How does a small protein grip a surface that is part oily helix and part loop? It has to cover aromatic and aliphatic side chains while offering hydrogen-bond partners to exposed polar groups, including the loop's backbone. Our target is a site-specific integrase from Enterobacteriaceae, and our binder is an 80-residue minibinder. Nothing here has been made or tested; all structures and binding effects are predictions.

Target sequence: MAKADELTFADFLSINSRLRQVSDTWADLWVSIYYTQLSVGKLVALRFEDISESGSPLKKSGIIHLLAENPVRHIIQKRRSLYPEDEFIFQSHSNRVKSIAKPVTVVAFNQALRDIAKYVTDKSVSSNSARRVQNIIHKAA

Starting binder: MNEIQRQFVLFAYRVGTDPELTAKEIMEELVGLLRQAKDKELARYFLDEFKNKPGGKKILSKLSKEEREKYLKILEEIAN

Co-folded model of the target and the binder:
């Protein structure tokens, strides 16, 4: 079965817009994969504790160094502000998550992507598609 | 990843998350980014979004008729 196809930038933006209509968490995760180029599995495992309160790296991981200089930090800061009680950066807020903090699952996210992407493109779309977005051509090039 | 694409992604994020952005501010930023990108397919994508999709129509509905006509004409010029 084919893996994720390369997305046009317009399709990437369209999927983001549609995701945000149903879940800010899924939309933020989609954009965060794009910005960080990390797998969705690594991102959903991140806790706010992992990235230190001051934004300074506390751990010697490539993830922590990447987040300090990456635009994704703006997404993380906004989520920290919106969800002050969350433990996971990309925490699930579904009714199925009772009293225990749980991150968004990779399976649920990929299913949401398949459901939404059918309205945007005929290509096969998964979380990896946010890492395979076509470059646009611009004048400065 | 090129810088213009990173800026478009951040722009789309801000449009979706910042309740204080006005429709006029959104259109001005979009026009500025599209002029830098000089990518007609991307300009056509946004033109289609604003003309034919619910989210884009909602943004345009917050503009006056004169503003809406102005911005759509600018987008058409960029997309041409």
């Amino acid at each position: 079965m084919a893996k994720a196809d390369e997305l046009t930038f317009a399709d990437f933006l369209s999927i983001n817009s549609r995701l945000r209509q149903v879940s800010d968490t899924w939309a933020d995760l989609w954009v965060s994969i794009y910005y960080t180029q990390l797998s969705v599995g690594k991102l959903v495992a991140l806790r706010f504790e992992d990235i230190s309160e001051s934004g300074s790296p506390l751990k010697k991981s490539g993830i922590i160094h990447l987040l300090a200089e990456n635009p994704v930090r703006h997404i993380i800061q906004k989520r920290r502000s919106l969800y002050p009680e969350d433990e996971f950066i990309f925490q699930s807020h579904s009714n199925r998550v009772k009293s225990i903090a749980k991150p968004v699952t990779v399976v649920a996210f990929n299913q949401a992507l398949r459901d939404i992407a059918k309205y945007v493109t005929d290509k096969s779309v998964s979380s990896n598609s946010a890492r395979r977005v076509q470059n646009i051509i611009h004048k400065a090039a | 990843m090129n810088e213009i694409q990173r800026q478009f992604v951040l722009f789309a994020y801000r449009v979706g998350t910042d309740p204080e952005l006005t429709a006029k501010e959104i259109m001005e930023e979009l026009v500025g980014l599209l002029r830098q990108a000089k990518d007609k397919e991307l300009a056509r994508y946004f033109l289609d979004e604003f003309k034919n999709k619910p989210g884009g129509k909602k943004i345009l509905s917050k503009l006056s008729k004169e503003e809406r006509e102005k911005y759509l004409k600018i987008l058409e010029e960029i997309a041409n």

The binder's first helix lies against target F9, Y34 and Y35 and reaches toward R20 and K78. Its third helix meets target F9, A10, L13 and S14, and its amino-terminal end sits by the target loop around I136. Each trial makes one mutation in the reference, meaning the best design so far.

Q: Would I4->N, early in the binder's first helix, be a predicted gain or loss for binding?

A: A large loss. The isoleucine rests against target H138, whereas asparagine only grazes H138 and I136. Asparagine is polar and poorly suited to a helix, so both packing and local structure may suffer.

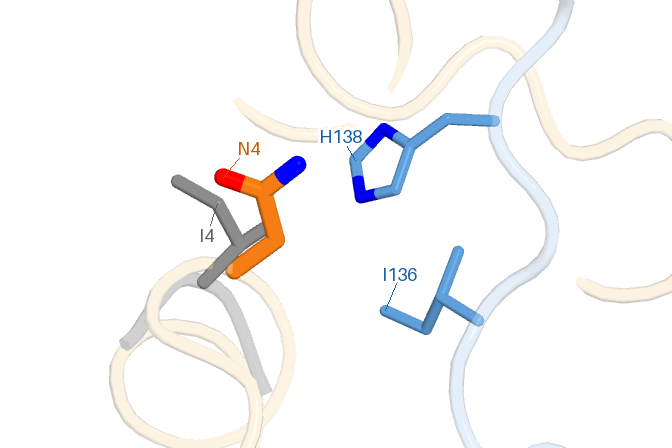
I4->N beside target I136 and H138, with the old side chain gray, the new one orange and target residues blue. Here and below, any dashes link polar atoms that lie close in one sampled model; the description keeps to bonds found in a majority of the models.

Q: Is the A37->E variant, altered in the second helix, expected to bind less or more avidly than the reference?

A: Less avidly. Alanine lightly brushes target I136 through K139, and glutamate brushes only I137. A larger, charged group may fit poorly beside this loop, though such faint contacts explain little.

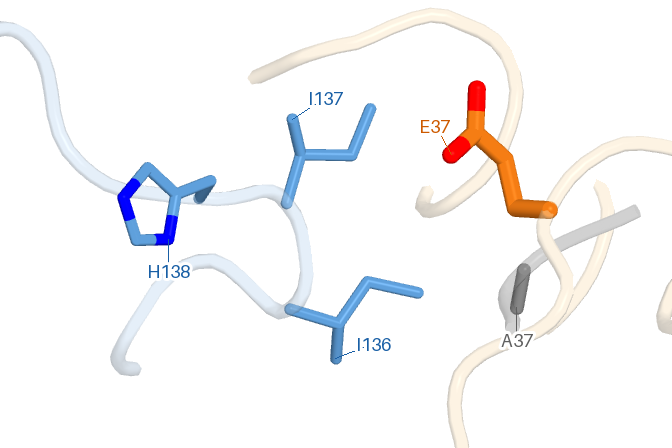
A37->E with target I136, I137 and H138.

Q: If L10->I goes into the first helix, is the modelled complex more or less stable?

A: Less stable. The position keeps its backbone hydrogen bond to target Y35, but binder R6 loses its own. Isoleucine branches close to the backbone, which may disturb the helix where it meets that tyrosine.

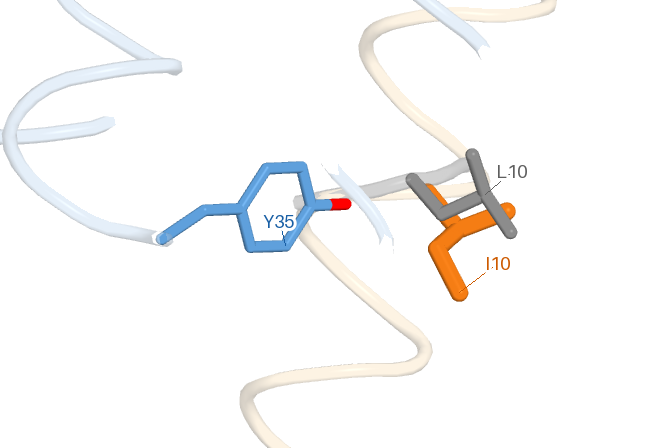
L10->I with target Y35.

Q: Is predicted binding lower or higher after Y13->M, further along that helix?

A: Lower. Tyrosine lies against target R20 and I75; methionine keeps I75 but trades R20 for K78. Binder T17 also loses its backbone hydrogen bond to K78. A flat ring probably suits the arginine better than a flexible chain does.

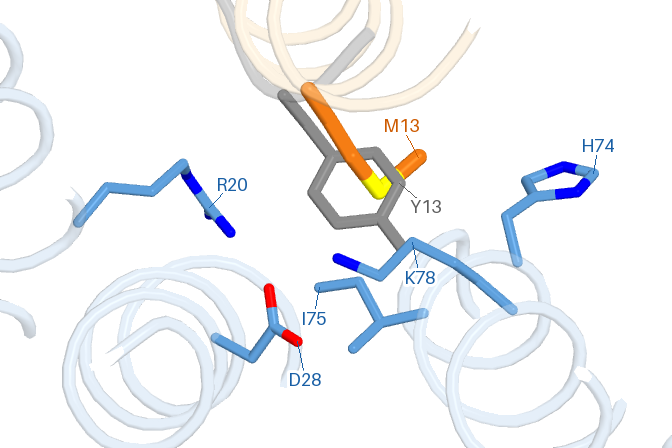
Y13->M among target R20, D28, H74, I75 and K78.

Q: Is Q5->A, in the first helix, predicted to improve binding, or is it a liability?

A: A severe liability. Glutamine touches target F9, N135 and I136, and hydrogen-bonds to Y34 and to the backbone of Q134 and I136. Alanine retains contact with F9 and I136 but forms none of these bonds, which likely tie the target's helix and loop to the binder.

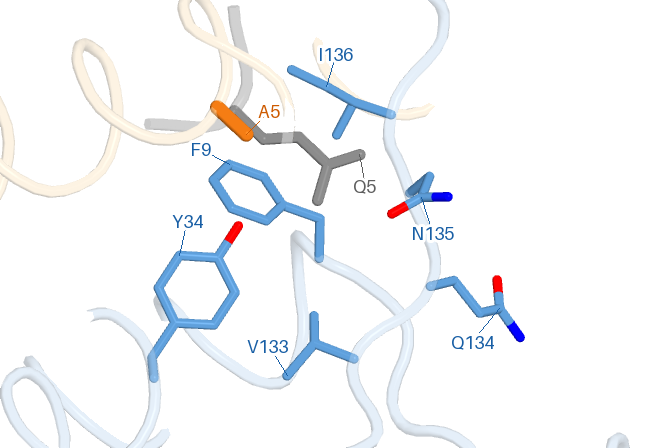
Q5->A with target F9, Y34 and the loop from V133 to I136.

Q: Would Q5->F be a computed gain or loss?

A: A large loss. The variant cannot be placed on the target with confidence, so there are no new contacts to read. Presumably a bulky ring cannot stand in for an amide that both donates and accepts hydrogen bonds.

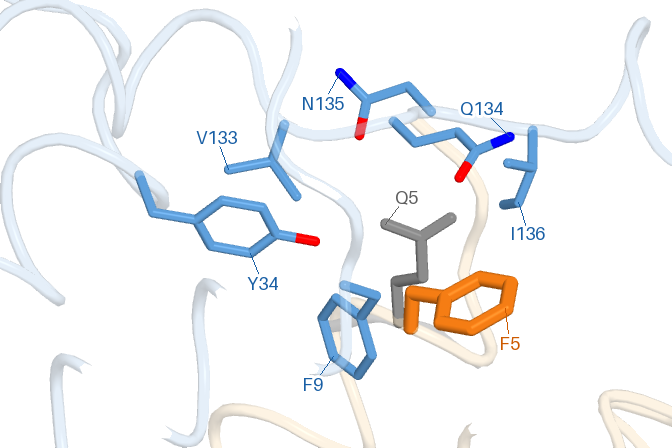
Q5->F with target F9, Y34, Q134, N135 and I136.

Q: With T17->Y in the first helix, should we expect the binder to hold on less or more avidly?

A: Far less avidly. Tyrosine keeps threonine's contact with target R20 and backbone hydrogen bond to K78, while adding a hydrogen bond to R20 and packing against K78 and L82. These contacts do not explain the result, although the ring may be hard to accommodate.

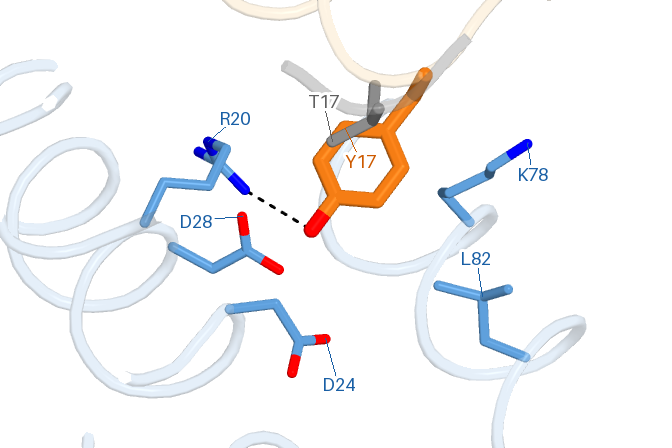
T17->Y near target R20, K78 and L82.

Q: If N2->S goes into the binder's opening loop, is the predicted complex more or less stable?

A: About equally stable, and the reference stays. Asparagine's hydrogen bond to the backbone of target I136 gives way to a glancing touch on N135. Binder Y45 also loses its bond to the backbone of target S14, as in several earlier trials, so neither bond appears essential.

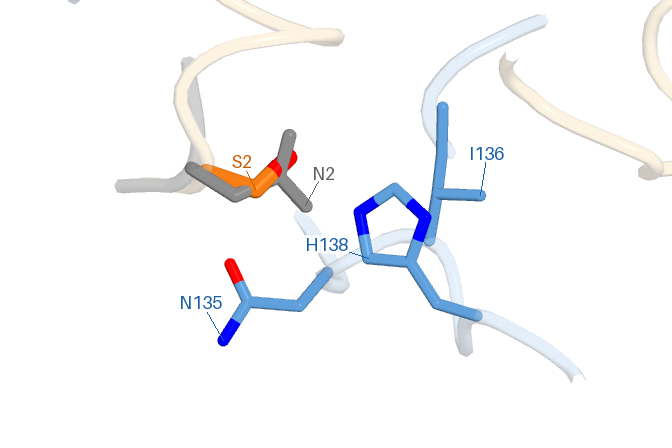
N2->S with target N135, I136 and H138.

Q: Is computed binding lower or higher after L42->I, in the third helix?

A: Higher, and this variant becomes the reference. Leucine meets target F9, while isoleucine meets both F9 and A10. The differently branched shape seems to fit this nonpolar patch better, even though binder N2 loses its hydrogen bond to the target loop.

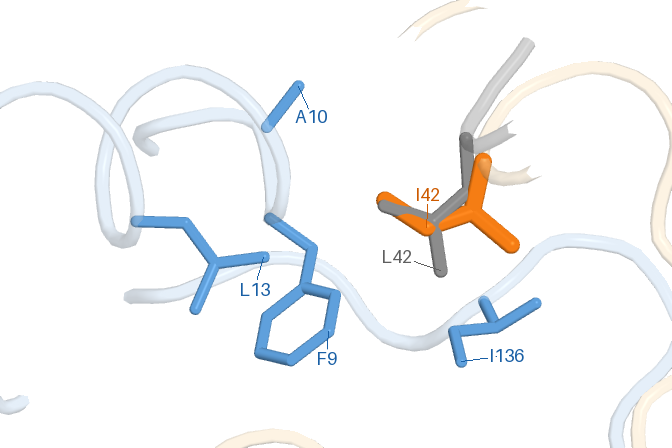
L42->I with target F9, A10, L13 and I136.

Q: Should Y45->N, a turn further along, improve binding or be a liability?

A: It is predicted to be a major liability. Tyrosine covers target A10, L13 and S14 and hydrogen-bonds to the S14 backbone; asparagine scarcely reaches A10. Binder Q5 also loses its bond to the backbone of target I136. Losing the ring's broad cover is the likely cost.

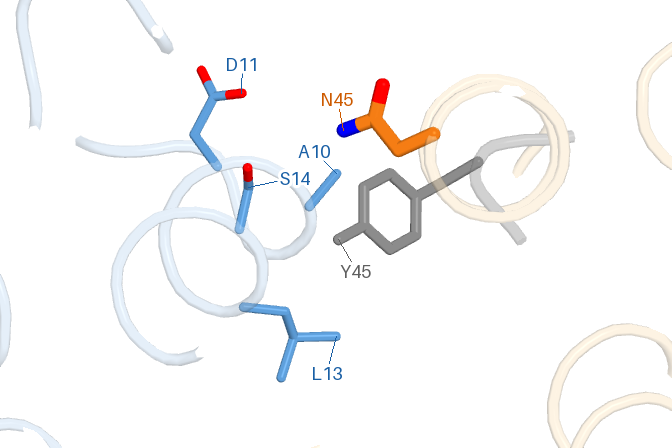
Y45->N with target A10, D11, L13 and S14.

Q: Would R6->K, in the first helix, be a predicted gain or loss?

A: A gain, so K6 joins I42 in the reference. Lysine preserves the positive charge, the packing on target Y35 and the backbone hydrogen bond to it. Contact with target P71 disappears, while binder L10 now reaches target H74. The slimmer side chain may let the helix settle more snugly.

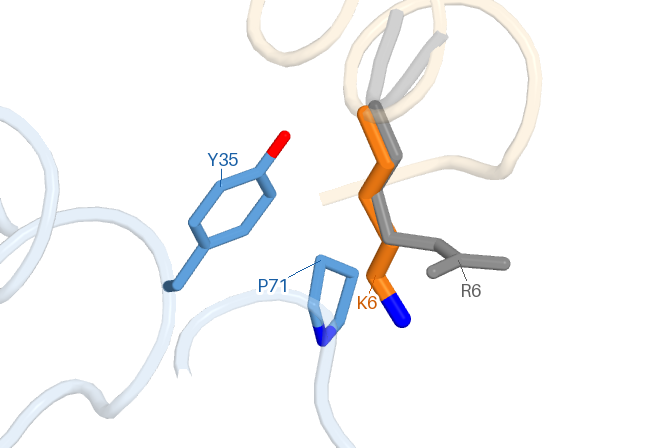
R6->K with target Y35 and P71.

Q: Does the D39->Y variant, changed in the loop before the third helix, bind less or more avidly in the model?

A: About equally avidly, so D39 stays. Aspartate touches target I136; tyrosine touches I136 and I137 and hydrogen-bonds to the I136 backbone. Meanwhile binder V9 loses contact with target V31. Extra contacts at this loop seem to bring no net benefit.

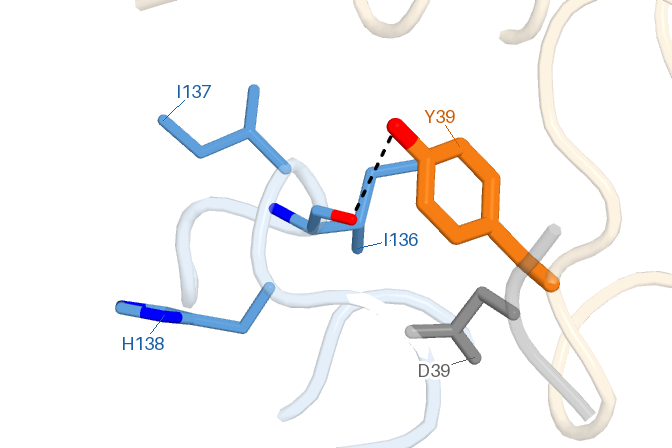
D39->Y with target I136, I137 and H138.

Q: If Q5->K goes into the binder, is the modelled complex more or less stable?

A: Much less stable. Lysine still touches target F9 and I136 and bonds to the Q134 backbone, but the hydrogen bonds to Y34 and I136 vanish. Binder F8 and I42 also lose contact with target I136. Like alanine and phenylalanine, lysine apparently cannot reproduce the amide's network.

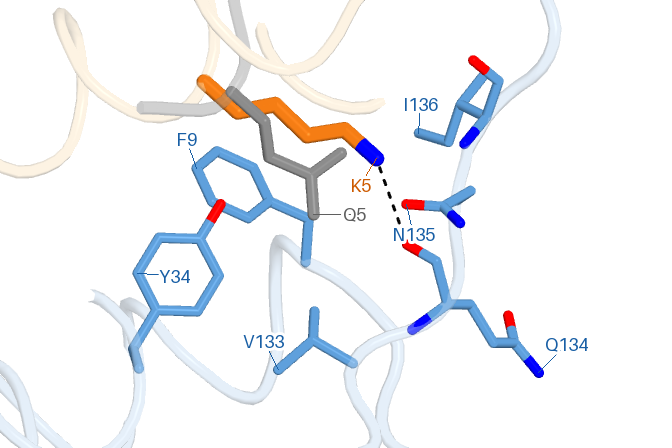
Q5->K with target F9, Y34, Q134, N135 and I136.

Q: Is predicted binding lower or higher after I4->A?

A: Lower. In this reference I4 has no persistent target contact, and alanine merely skims I136. Binder F8 loses target I136, however, and binder V9 loses target V31. Since helix-friendly alanine and polar asparagine both fall short, isoleucine's nonpolar bulk may help position its neighbours.

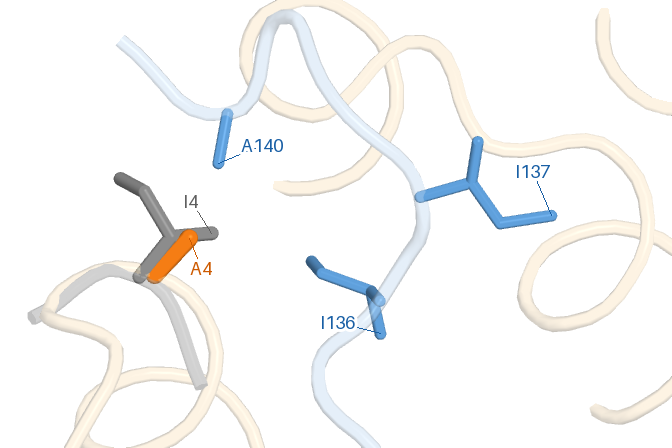
I4->A with target I136, I137 and A140.

Q: Is F8->L, in the first helix, expected to improve binding, or is it a liability?

A: It improves predicted binding, and L8 is carried forward. Phenylalanine touches target F9 and I136, leucine only F9, and binder V9 loses target V31. Fewer contacts do not account for a gain; perhaps the smaller side chain eases crowding.

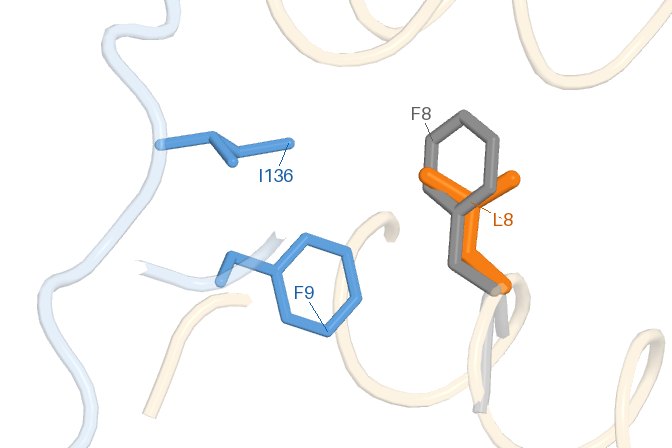
F8->L with target F9 and I136.

Q: Would Y45->K be a computed gain or loss?

A: A large loss. Lysine touches the same target residues, A10, L13 and S14, and bonds to S14, whereas tyrosine in this reference bonds to the L13 backbone. Binder T17 loses its bond to target K78. Taken with asparagine, this suggests that reach is insufficient and the broad ring matters.

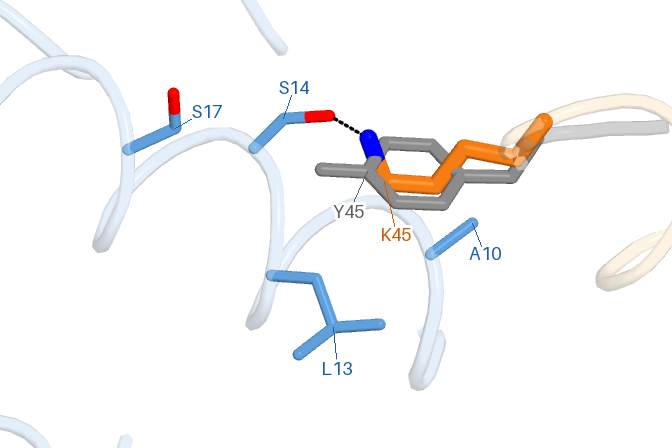
Y45->K with target A10, L13, S14 and S17.

Q: Is the L10->P variant predicted to bind less or more avidly than the reference?

A: Far less avidly. Leucine packs against target H74 and makes a backbone hydrogen bond to Y35, while the proline variant yields no trustworthy arrangement. Proline lacks a backbone amide hydrogen and probably disrupts the helix. As with isoleucine, helix geometry may be at stake.

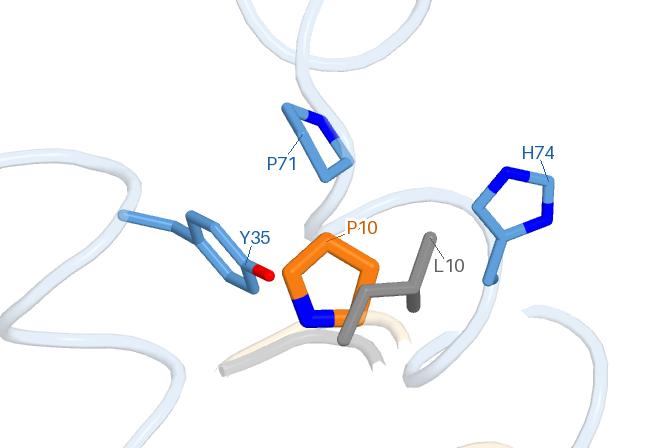
L10->P laid onto the earlier design's pose, with target Y35, P71 and H74.

The best design overall combines L42->I, R6->K and F8->L. Its interface is modelled with confidence, and it is predicted to bind far better than the starting binder.

Final binder: MNEIQKQLVLFAYRVGTDPELTAKEIMEELVGLLRQAKDKEIARYFLDEFKNKPGGKKILSKLSKEEREKYLKILEEIAN

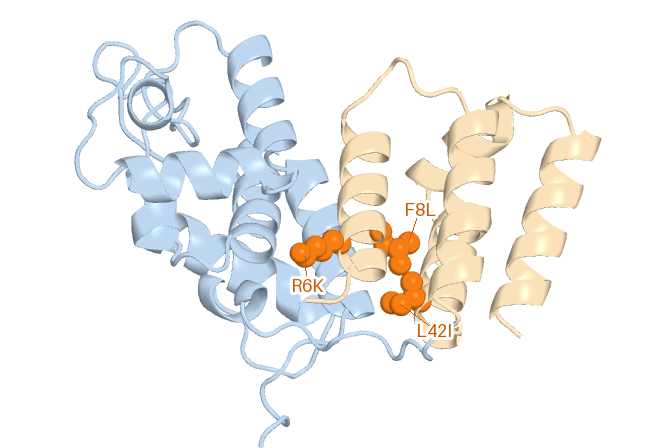
The final complex, with the target pale blue, the binder pale orange and the side chains that differ from the start as orange spheres.

So what does this target want? The predictions favor glutamine at binder position 5, bridging target Y34 and the backbone of Q134 and I136. They favor tyrosine at binder 45 over target A10, L13 and S14, and at binder 13 against target R20 and I75. Around target F9 they prefer medium-sized nonpolar side chains, the binder's L8 and I42, alongside its untested V9. Beside target Y35 they prefer an undisturbed helix carrying K6 and L10.

Elsewhere in the binder, they favor keeping isoleucine at 4 and small residues at 17 and 37, while 2 and 39 tolerate the changes tried. They argue against replacing the glutamine's amide, giving up either tyrosine ring, putting proline or isoleucine at 10, and adding bulk merely to make more contacts.